The target is a NIPSNAP domain-containing protein from Alkalihalobacillus.

Target sequence: MTKELQIFMEYKVKQEMIEEYEKLMSSILQQLEVLGATDINWFVASDQPYLYVEMFKVETHRQYEEIKQIRQSTSEPIFGKMIPLIEGGEKKIHCWAFERKE

Starting minibinder sequence: SLSNLSESEQDTIRFLIWLIALFAKKLANTSSKEDKAYYRFKILKYAKKLAGLGASDEQLQIFFDERKYKISFEEFMGYVEEARNN

This is the structural model for those sequences.
């Protein structure tokens, strides 16, 4: 059985860009599905302004590394539109992969 | 004209073209037989998804020309045609 990875992506959106960011996110979430991600969830922190988290699952570590690289690519036509909206740019898009213990 | 394609479909087409170009570049830059097989698999997987969206060759040319890709349109369409036939 292939071990699934639970992915967290975390970043802060520039305050003045919140509306533009939220309009873009339907396209972002759709493209995560194209990359093979499942169980995709999108959150804003309840007690930290402008802090967003995306959670999704992928099947392999290689897929995780590819998505991480793609999400930081300023040249990518959809994810690249998100990067200028992020406080600190691509270097502040944090991404971790976790294995389920249960 | 792009009138038969929703904005969502157009975004997906743009992304799939970019992905095919990305993995075609990776394919060209590796000497690993295993990696070549993997990158070719990824190219054809995304080309098959693209073919399923129903864009015409003229429409694909429009989207392809939005950016300067390292592969030619002829090479890109070669992958799309291969995916259409498999």
């Amino acid at each position: 059985m292939t071990k699934e990875l639970q992915i967290f992506m975390e970043y802060k959106v520039k305050q003045e860009m919140i509306e533009e960011y939220e309009k873009l996110m339907s396209s972002i979430l759709q493209q995560l599905e194209v990359l093979g991600a499942t169980d995709i969830n999108w959150f804003v922190a309840s007690d930290q302004p402008y802090l967003y988290v995306e959670m999704f699952k992928v099947e392999t570590h290689r897929q995780y590394e590819e998505i991480k690289q793609i999400r930081q690519s300023t040249s990518e036509p959809i994810f690249g539109k998100m990067i200028p909206l992020i406080e600190g740019g691509e270097k502040k898009i944090h991404c971790w992969a976790f294995e389920r213990k249960e | 004209s792009l009138s038969n394609l929703s904005e969502s479909e157009q975004d997906t087409i743009r992304f799939l073209i970019w992905l095919i170009a990305l993995f075609a570049k990776k394919l060209a830059n590796t000497s690993s037989k295993e990696d070549k097989a993997y990158y070719r698999f990824k190219i054809l997987k995304y080309a098959k998804k693209l073919a399923g969206l129903g864009a015409s060759d003229e429409q694909l040319q429009i989207f392809f020309d939005e950016r300067k890709y390292k592969i030619s349109f002829e090479e890109f369409m070669g992958y799309v045609e291969e995916a259409r036939n498999n």

All structures and outcomes here are a structural model's predictions, plausible but never verified by measurement.

Q: What happens in the first round, which changes the binder's lysine 42 to aspartate?

A: The modelled interface deteriorates, so the starting design remains the reference, the best design so far. Lys42, in the binder's second helix, forms a salt bridge with the target's Glu66. Aspartate puts a negative charge beside that glutamate, probably turning attraction into repulsion. The binder's Thr12 also loses its hydrogen bond to the target's Gln31.

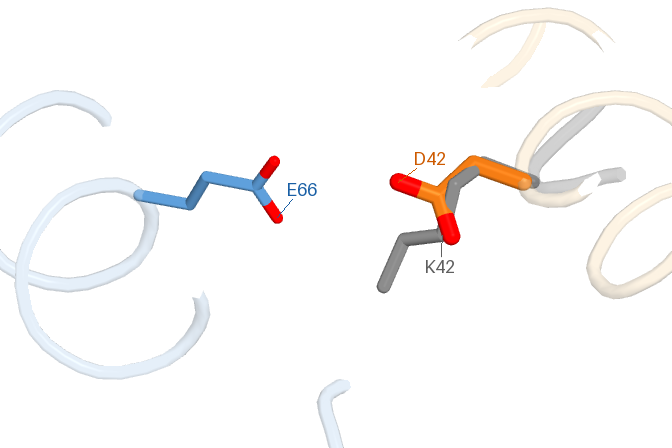
Lysine 42 to aspartate beside the target's Glu66, with the old side chain gray, the new one orange and target residues blue. The close-ups each come from a single predicted structure, whose polar contacts are dashed; only those that persist from model to model count as bonds in the text.

Q: What does changing leucine 19 to tyrosine do?

A: Again the modelled interface deteriorates. Leu19, in the binder's first helix, rests against the target's Leu35. Tyrosine keeps that contact, reaches the target's Ile70 and Glu76, and hydrogen-bonds to the latter. These gains do not explain the result, though a bulky ring with a polar tip may fit this hydrophobic spot poorly.

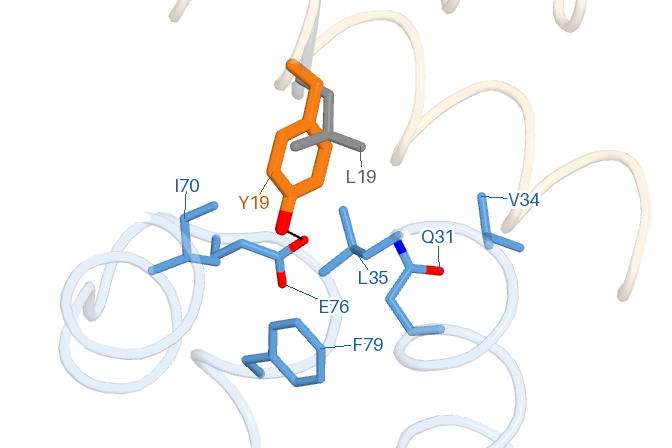
Leucine 19 to tyrosine, with target residues including Leu35, Ile70 and Glu76.

Q: How does the binder fare with phenylalanine 15 changed to tyrosine?

A: The modelled interface deteriorates sharply, and the binder cannot be placed reliably. Phe15, in the first helix, nestles among the target's Gln31, Val34, Leu35, Ile70, Glu76 and Phe79. Tyrosine adds only a hydroxyl, which suggests that this largely hydrophobic pocket takes poorly to a polar group.

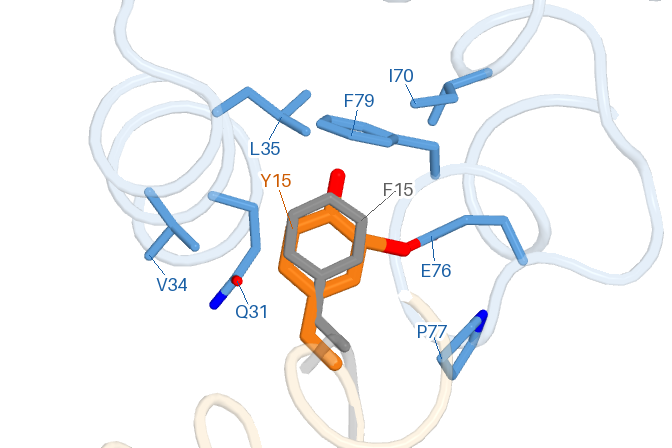
Phenylalanine 15 to tyrosine, with target residues including Val34, Leu35, Ile70 and Phe79.

Q: What follows from changing tryptophan 18 to valine and lysine 42 to glutamate?

A: The modelled interface deteriorates greatly, leaving no dependable binding geometry. Trp18, in the binder's first helix, spreads across the target's Ile70, Ser73, Glu76 and Pro77, an area valine is probably too small to cover. Glutamate at 42 would meanwhile face the like charge of the target's Glu66. Either change could be responsible.

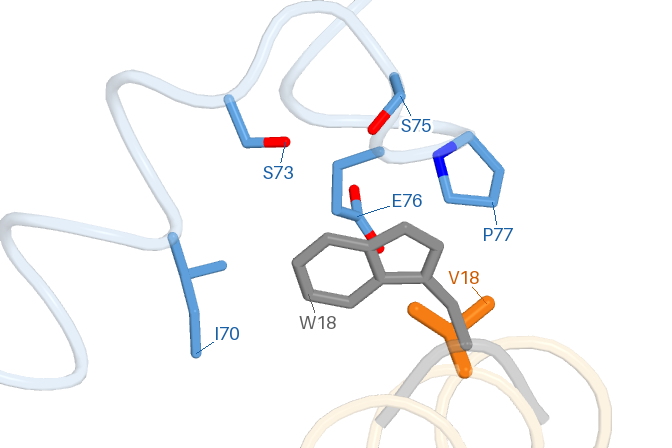
Tryptophan 18 to valine, with the target's Ile70, Ser73, Glu76 and Pro77.

Q: What about leucine 44 to arginine together with arginine 67 to glutamine?

A: The modelled interface improves, and both changes enter the reference. Position 44, in the binder's second helix, has no lasting contact with the target before or after. In a binder loop, Arg67 hydrogen-bonds to the backbone of the target's Ser75 and leans on Pro77; glutamine keeps only the bond. The contacts do not account for the gain, and neither change can be credited alone.

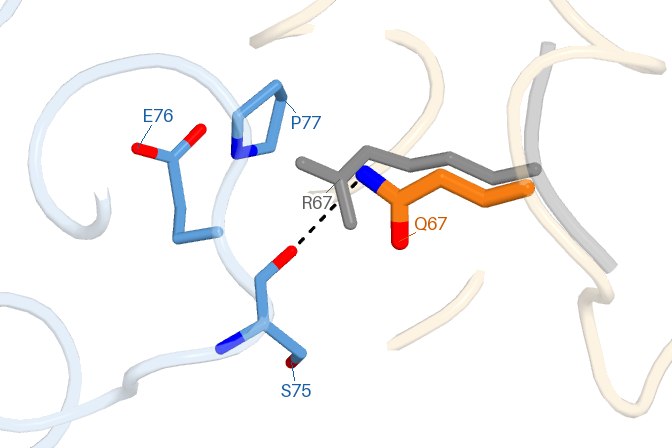
Arginine 67 to glutamine, with the target's Ser75, Glu76 and Pro77.

Q: What is the effect of changing alanine 37 to serine?

A: The modelled interface is essentially unchanged, and the reference keeps alanine. Neither side chain at this position in the binder's second helix consistently touches the target, so the added hydroxyl presumably has little to influence.

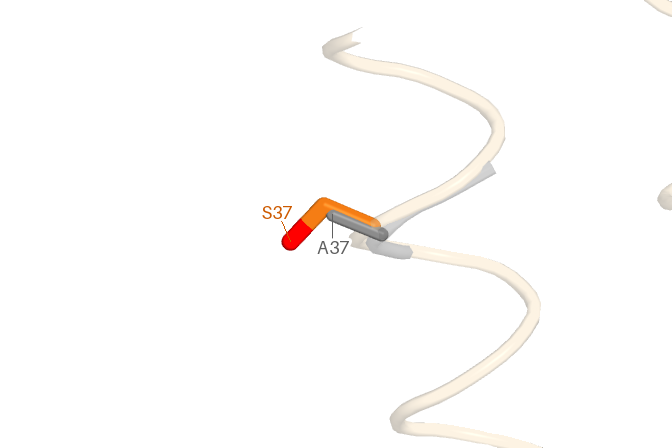
Alanine 37 to serine, with no target residue near enough to be drawn.

Q: How does leucine 19 to aspartate turn out?

A: The modelled interface deteriorates heavily. Where leucine sits against the target's Leu35, aspartate only grazes Leu35 and Ile70, and its charge is probably costly among such hydrophobic neighbours. The binder's Phe15 loses the target's Ile70, and its Thr12 the bond to Gln31. New hydrogen bonds from the binder's Trp18 and Tyr39, to the target's Ser75 backbone and Arg62 respectively, do not compensate.

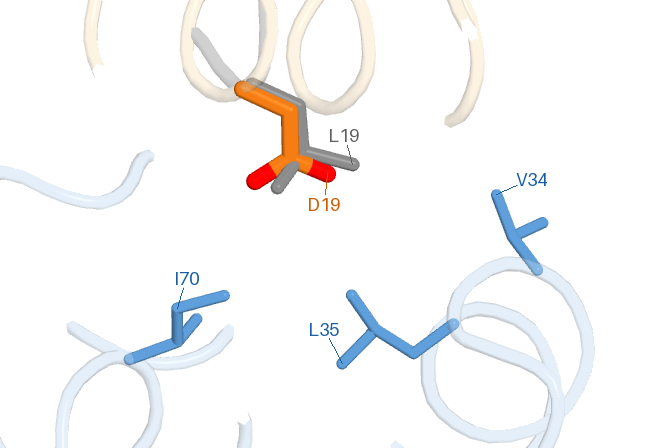
Leucine 19 to aspartate, with the target's Val34, Leu35 and Ile70.

Q: What if phenylalanine 15 to tyrosine is paired with leucine 22 to alanine?

A: The modelled interface deteriorates severely, with no trustworthy placement of the binder. Leu22, in the first helix, contacts the target's Ile70, which alanine may be too short to reach. Tyr15 alone does similar damage in the starting design, however, so this round reveals little about position 22.

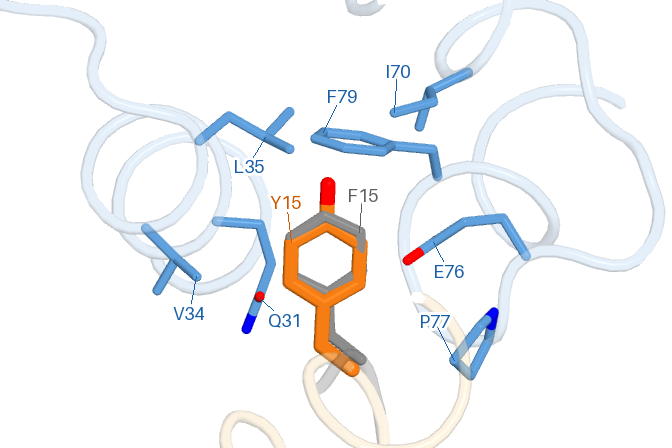
Phenylalanine 15 to tyrosine, with target residues including Gln31, Leu35, Ile70 and Phe79.

Q: What comes of changing tyrosine 38 to alanine and glutamine 67 to leucine?

A: A large deterioration of the modelled interface results. Tyr38, in the binder's second helix, lies against the target's Arg62 and Glu66 and hydrogen-bonds to Glu66, whereas alanine merely brushes Arg62. Leu67 touches the target's Pro77, but its side chain cannot bond to the Ser75 backbone. The binder's Trp18 also loses a hydrogen bond it makes to Ser75 in the reference, and Leu22 parts from the target's Ile70. Both changes plausibly contribute.

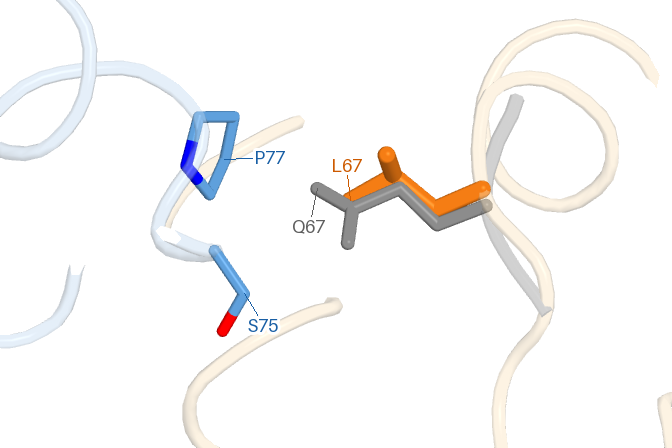
Glutamine 67 to leucine, with the target's Ser75 and Pro77.

Q: What happens with tryptophan 18 to leucine?

A: The modelled interface deteriorates markedly. Leucine still meets the target's Glu76 and Pro77 but gives up Ile70, Ser73 and the hydrogen bond to Ser75. The binder's Gln67 and Thr12 lose their bonds to the target as well. Being hydrophobic seems insufficient here: tryptophan offers both a broad ring and a hydrogen-bond donor.

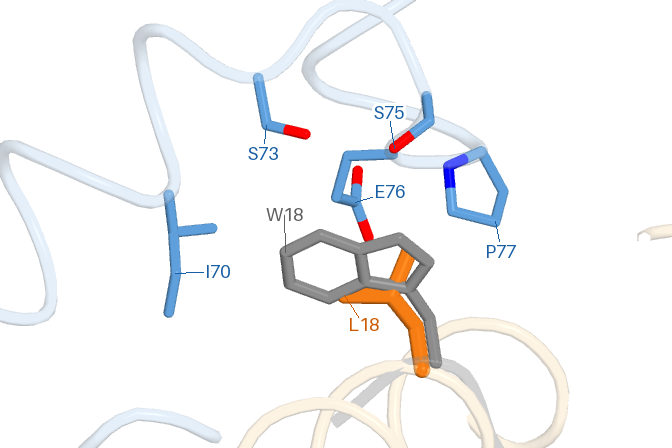
Tryptophan 18 to leucine, with the target's Ile70, Ser73, Ser75, Glu76 and Pro77.

Q: How does phenylalanine 15 to tyrosine fare alone in the current reference?

A: Once more the modelled interface deteriorates sharply. This time tyrosine settles into the pocket, keeping phenylalanine's contacts except the target's Ile70. The binder's Tyr39 gains a hydrogen bond to the target's Arg62, but Ser8 loses its backbone bond to the target's Gln30, and Asp11 its bond to the target's Ser27. Accommodating the hydroxyl may shift the first helix.

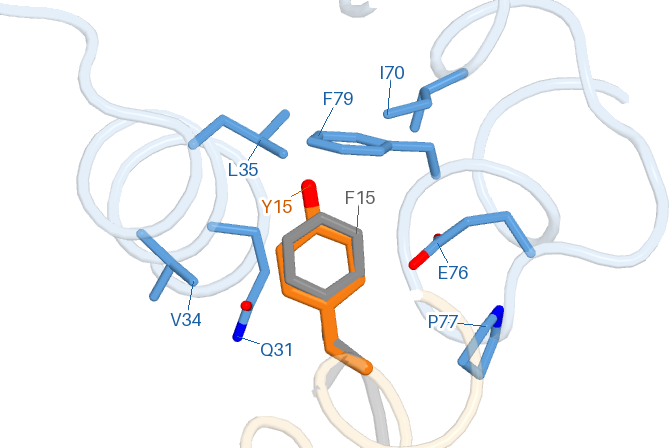
Phenylalanine 15 to tyrosine, with target residues including Gln31, Val34, Leu35 and Ile70.

Q: What results from phenylalanine 15 to aspartate plus tyrosine 38 to serine?

A: The modelled interface deteriorates by a wide margin. Asp15 retains only the target's Gln31 and brings a like charge near Glu76. Ser38 touches the target's Arg62 but no longer Glu66. The binder's Ser8 and Asp11 lose their hydrogen bonds, while Trp18 gains one to the target's Ser75 backbone and Lys42 presses against Glu66. Removing either aromatic ring could be costly, and this round cannot separate them.

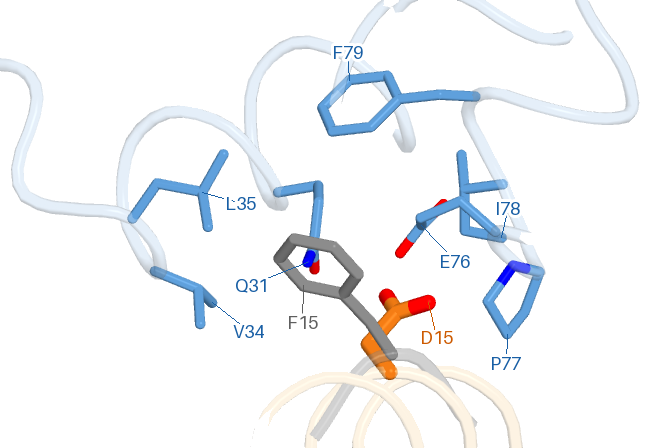
Phenylalanine 15 to aspartate, with target residues including Gln31, Leu35, Glu76 and Phe79.

Q: What does serine 8 to aspartate do?

A: The modelled interface holds about level, and serine stays. Ser8, early in the binder's first helix, hydrogen-bonds to the target's Gln30 through both backbone and side chain. Aspartate preserves only the backbone bond, so the side-chain bond appears dispensable.

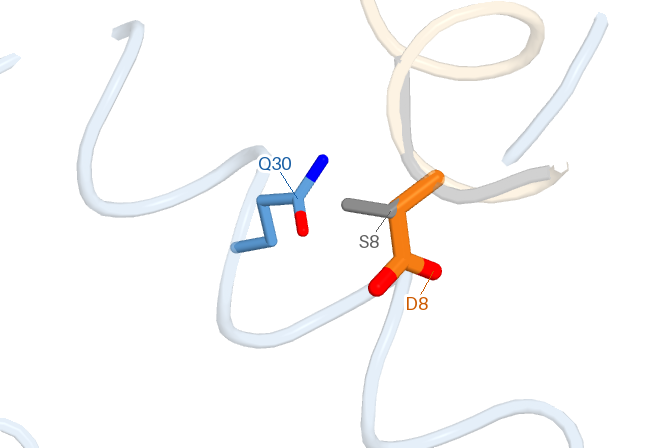
Serine 8 to aspartate, with the target's Gln30.

Q: What about tryptophan 18 to lysine along with leucine 19 to methionine?

A: The modelled interface deteriorates drastically, and the binder's position becomes uncertain. A slender, charged lysine is unlikely to replace tryptophan's ring over the target's Ile70 and the loop around Ser75. Methionine is a milder substitute for the leucine facing the target's Leu35, but its own effect is unknown.

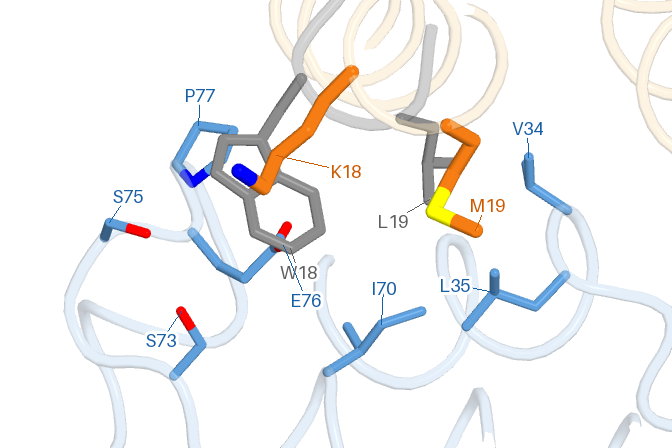
Tryptophan 18 to lysine and leucine 19 to methionine, with target residues including Leu35, Ile70 and Ser75.

Q: How do phenylalanine 15 to leucine and lysine 36 to alanine play out?

A: The modelled interface stays much the same, and neither change is kept. Leu15 contacts the target's Gln31, Val34, Leu35 and Glu76, though not Ile70 or Phe79. The binder's Thr12 picks up the target's Val34, and Leu22 loses Ile70. Position 36, in the second helix, has no persistent target contact either way. Set beside tyrosine, this suggests that being nonpolar matters more at 15 than being aromatic.

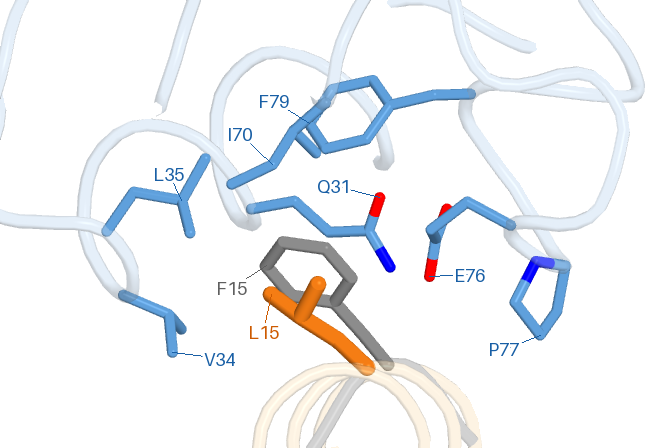
Phenylalanine 15 to leucine, with target residues including Gln31, Val34, Leu35 and Phe79.

Q: What is the effect of changing phenylalanine 23 to glutamate?

A: The modelled interface improves greatly, and this design becomes the reference. Phe23, in the binder's first helix, lies against the target's Glu66, while glutamate makes no stable target contact. Also gone are the binder's Ser8 backbone bond, its Thr12 bond to Gln31 and its Trp18 contact with Pro77. These losses leave the gain unexplained, although removing a hydrophobic ring from beside the charged Glu66 may help.

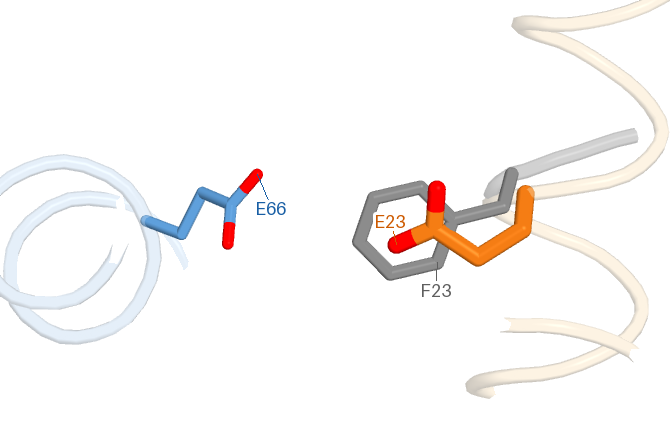
Phenylalanine 23 to glutamate, with the target's Glu66.

Q: What happens with tryptophan 18 to serine and leucine 19 to methionine?

A: The modelled interface deteriorates steeply, so the reference stands. Ser18 hydrogen-bonds to the target's Glu76 and touches Pro77, but abandons Ile70, Ser73 and Ser75. Met19 keeps the target's Leu35 and adds Ile70. The binder's Ser8 and Thr12 regain their bonds, yet Phe15 and Leu22 lose Ile70, Arg14 loses the target's Pro77, and Glu23 nears the like-charged Glu66. Losing tryptophan is the likelier cause, given the result with leucine at 18, though methionine is never tested alone.

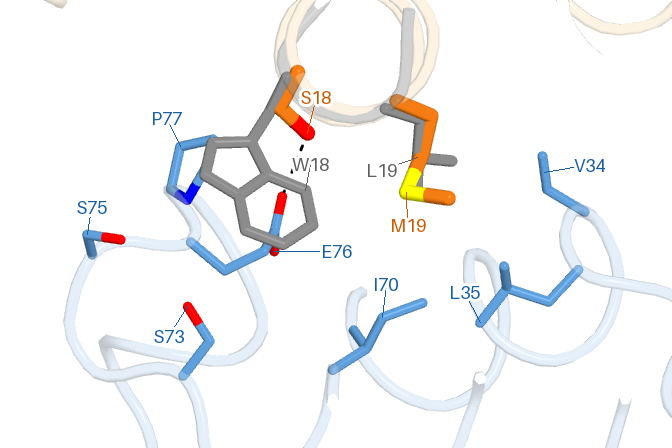
Tryptophan 18 to serine and leucine 19 to methionine, with target residues including Leu35, Ile70, Glu76 and Pro77.

The best design overall carries phenylalanine 23 to glutamate, leucine 44 to arginine and arginine 67 to glutamine. Its interface is confidently modelled and greatly improved over the start.

Final sequence: SLSNLSESEQDTIRFLIWLIALEAKKLANTSSKEDKAYYRFKIRKYAKKLAGLGASDEQLQIFFDEQKYKISFEEFMGYVEEARNN

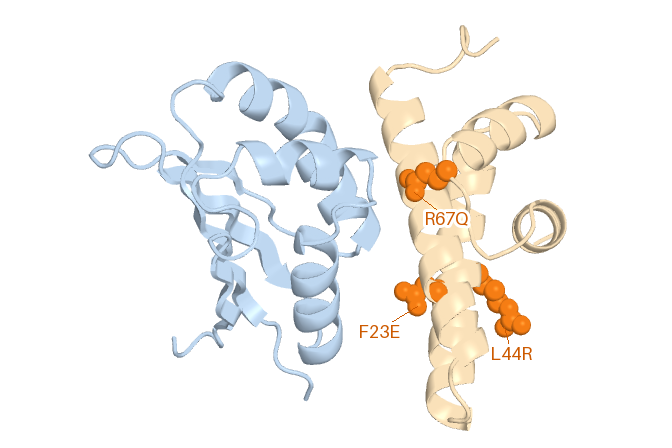
The final complex, with the target pale blue, the binder pale orange and side chains that differ from the start as orange spheres.

Q: What does this target want from a binder?

A: The predictions favor a hydrophobic centre on the binder's first helix. Position 15 needs a nonpolar side chain against the target's Val34 and Leu35, with phenylalanine retained and leucine apparently tolerated. Tryptophan is preferred at 18, covering the target's Ile70 and bonding to Ser75, and leucine at 19, facing Leu35.

Around that centre, the predictions favor polar partners. The binder's Lys42 and Tyr38 engage the target's Glu66, its Asp35 pairs with Arg62, and its Gln67 bonds to the Ser75 backbone. The binder's Ser8 and Thr12 hydrogen-bond to the target's Gln30, and Asp11 to Ser27. Of these, only Lys42 is shown to matter by a change made alone.

The models argue against tyrosine or aspartate at 15 or 19, smaller replacements for Trp18, and an acid at 42. At 23 they prefer glutamate to phenylalanine even though it gives up touching the target, so more contact does not always mean a better modelled interface.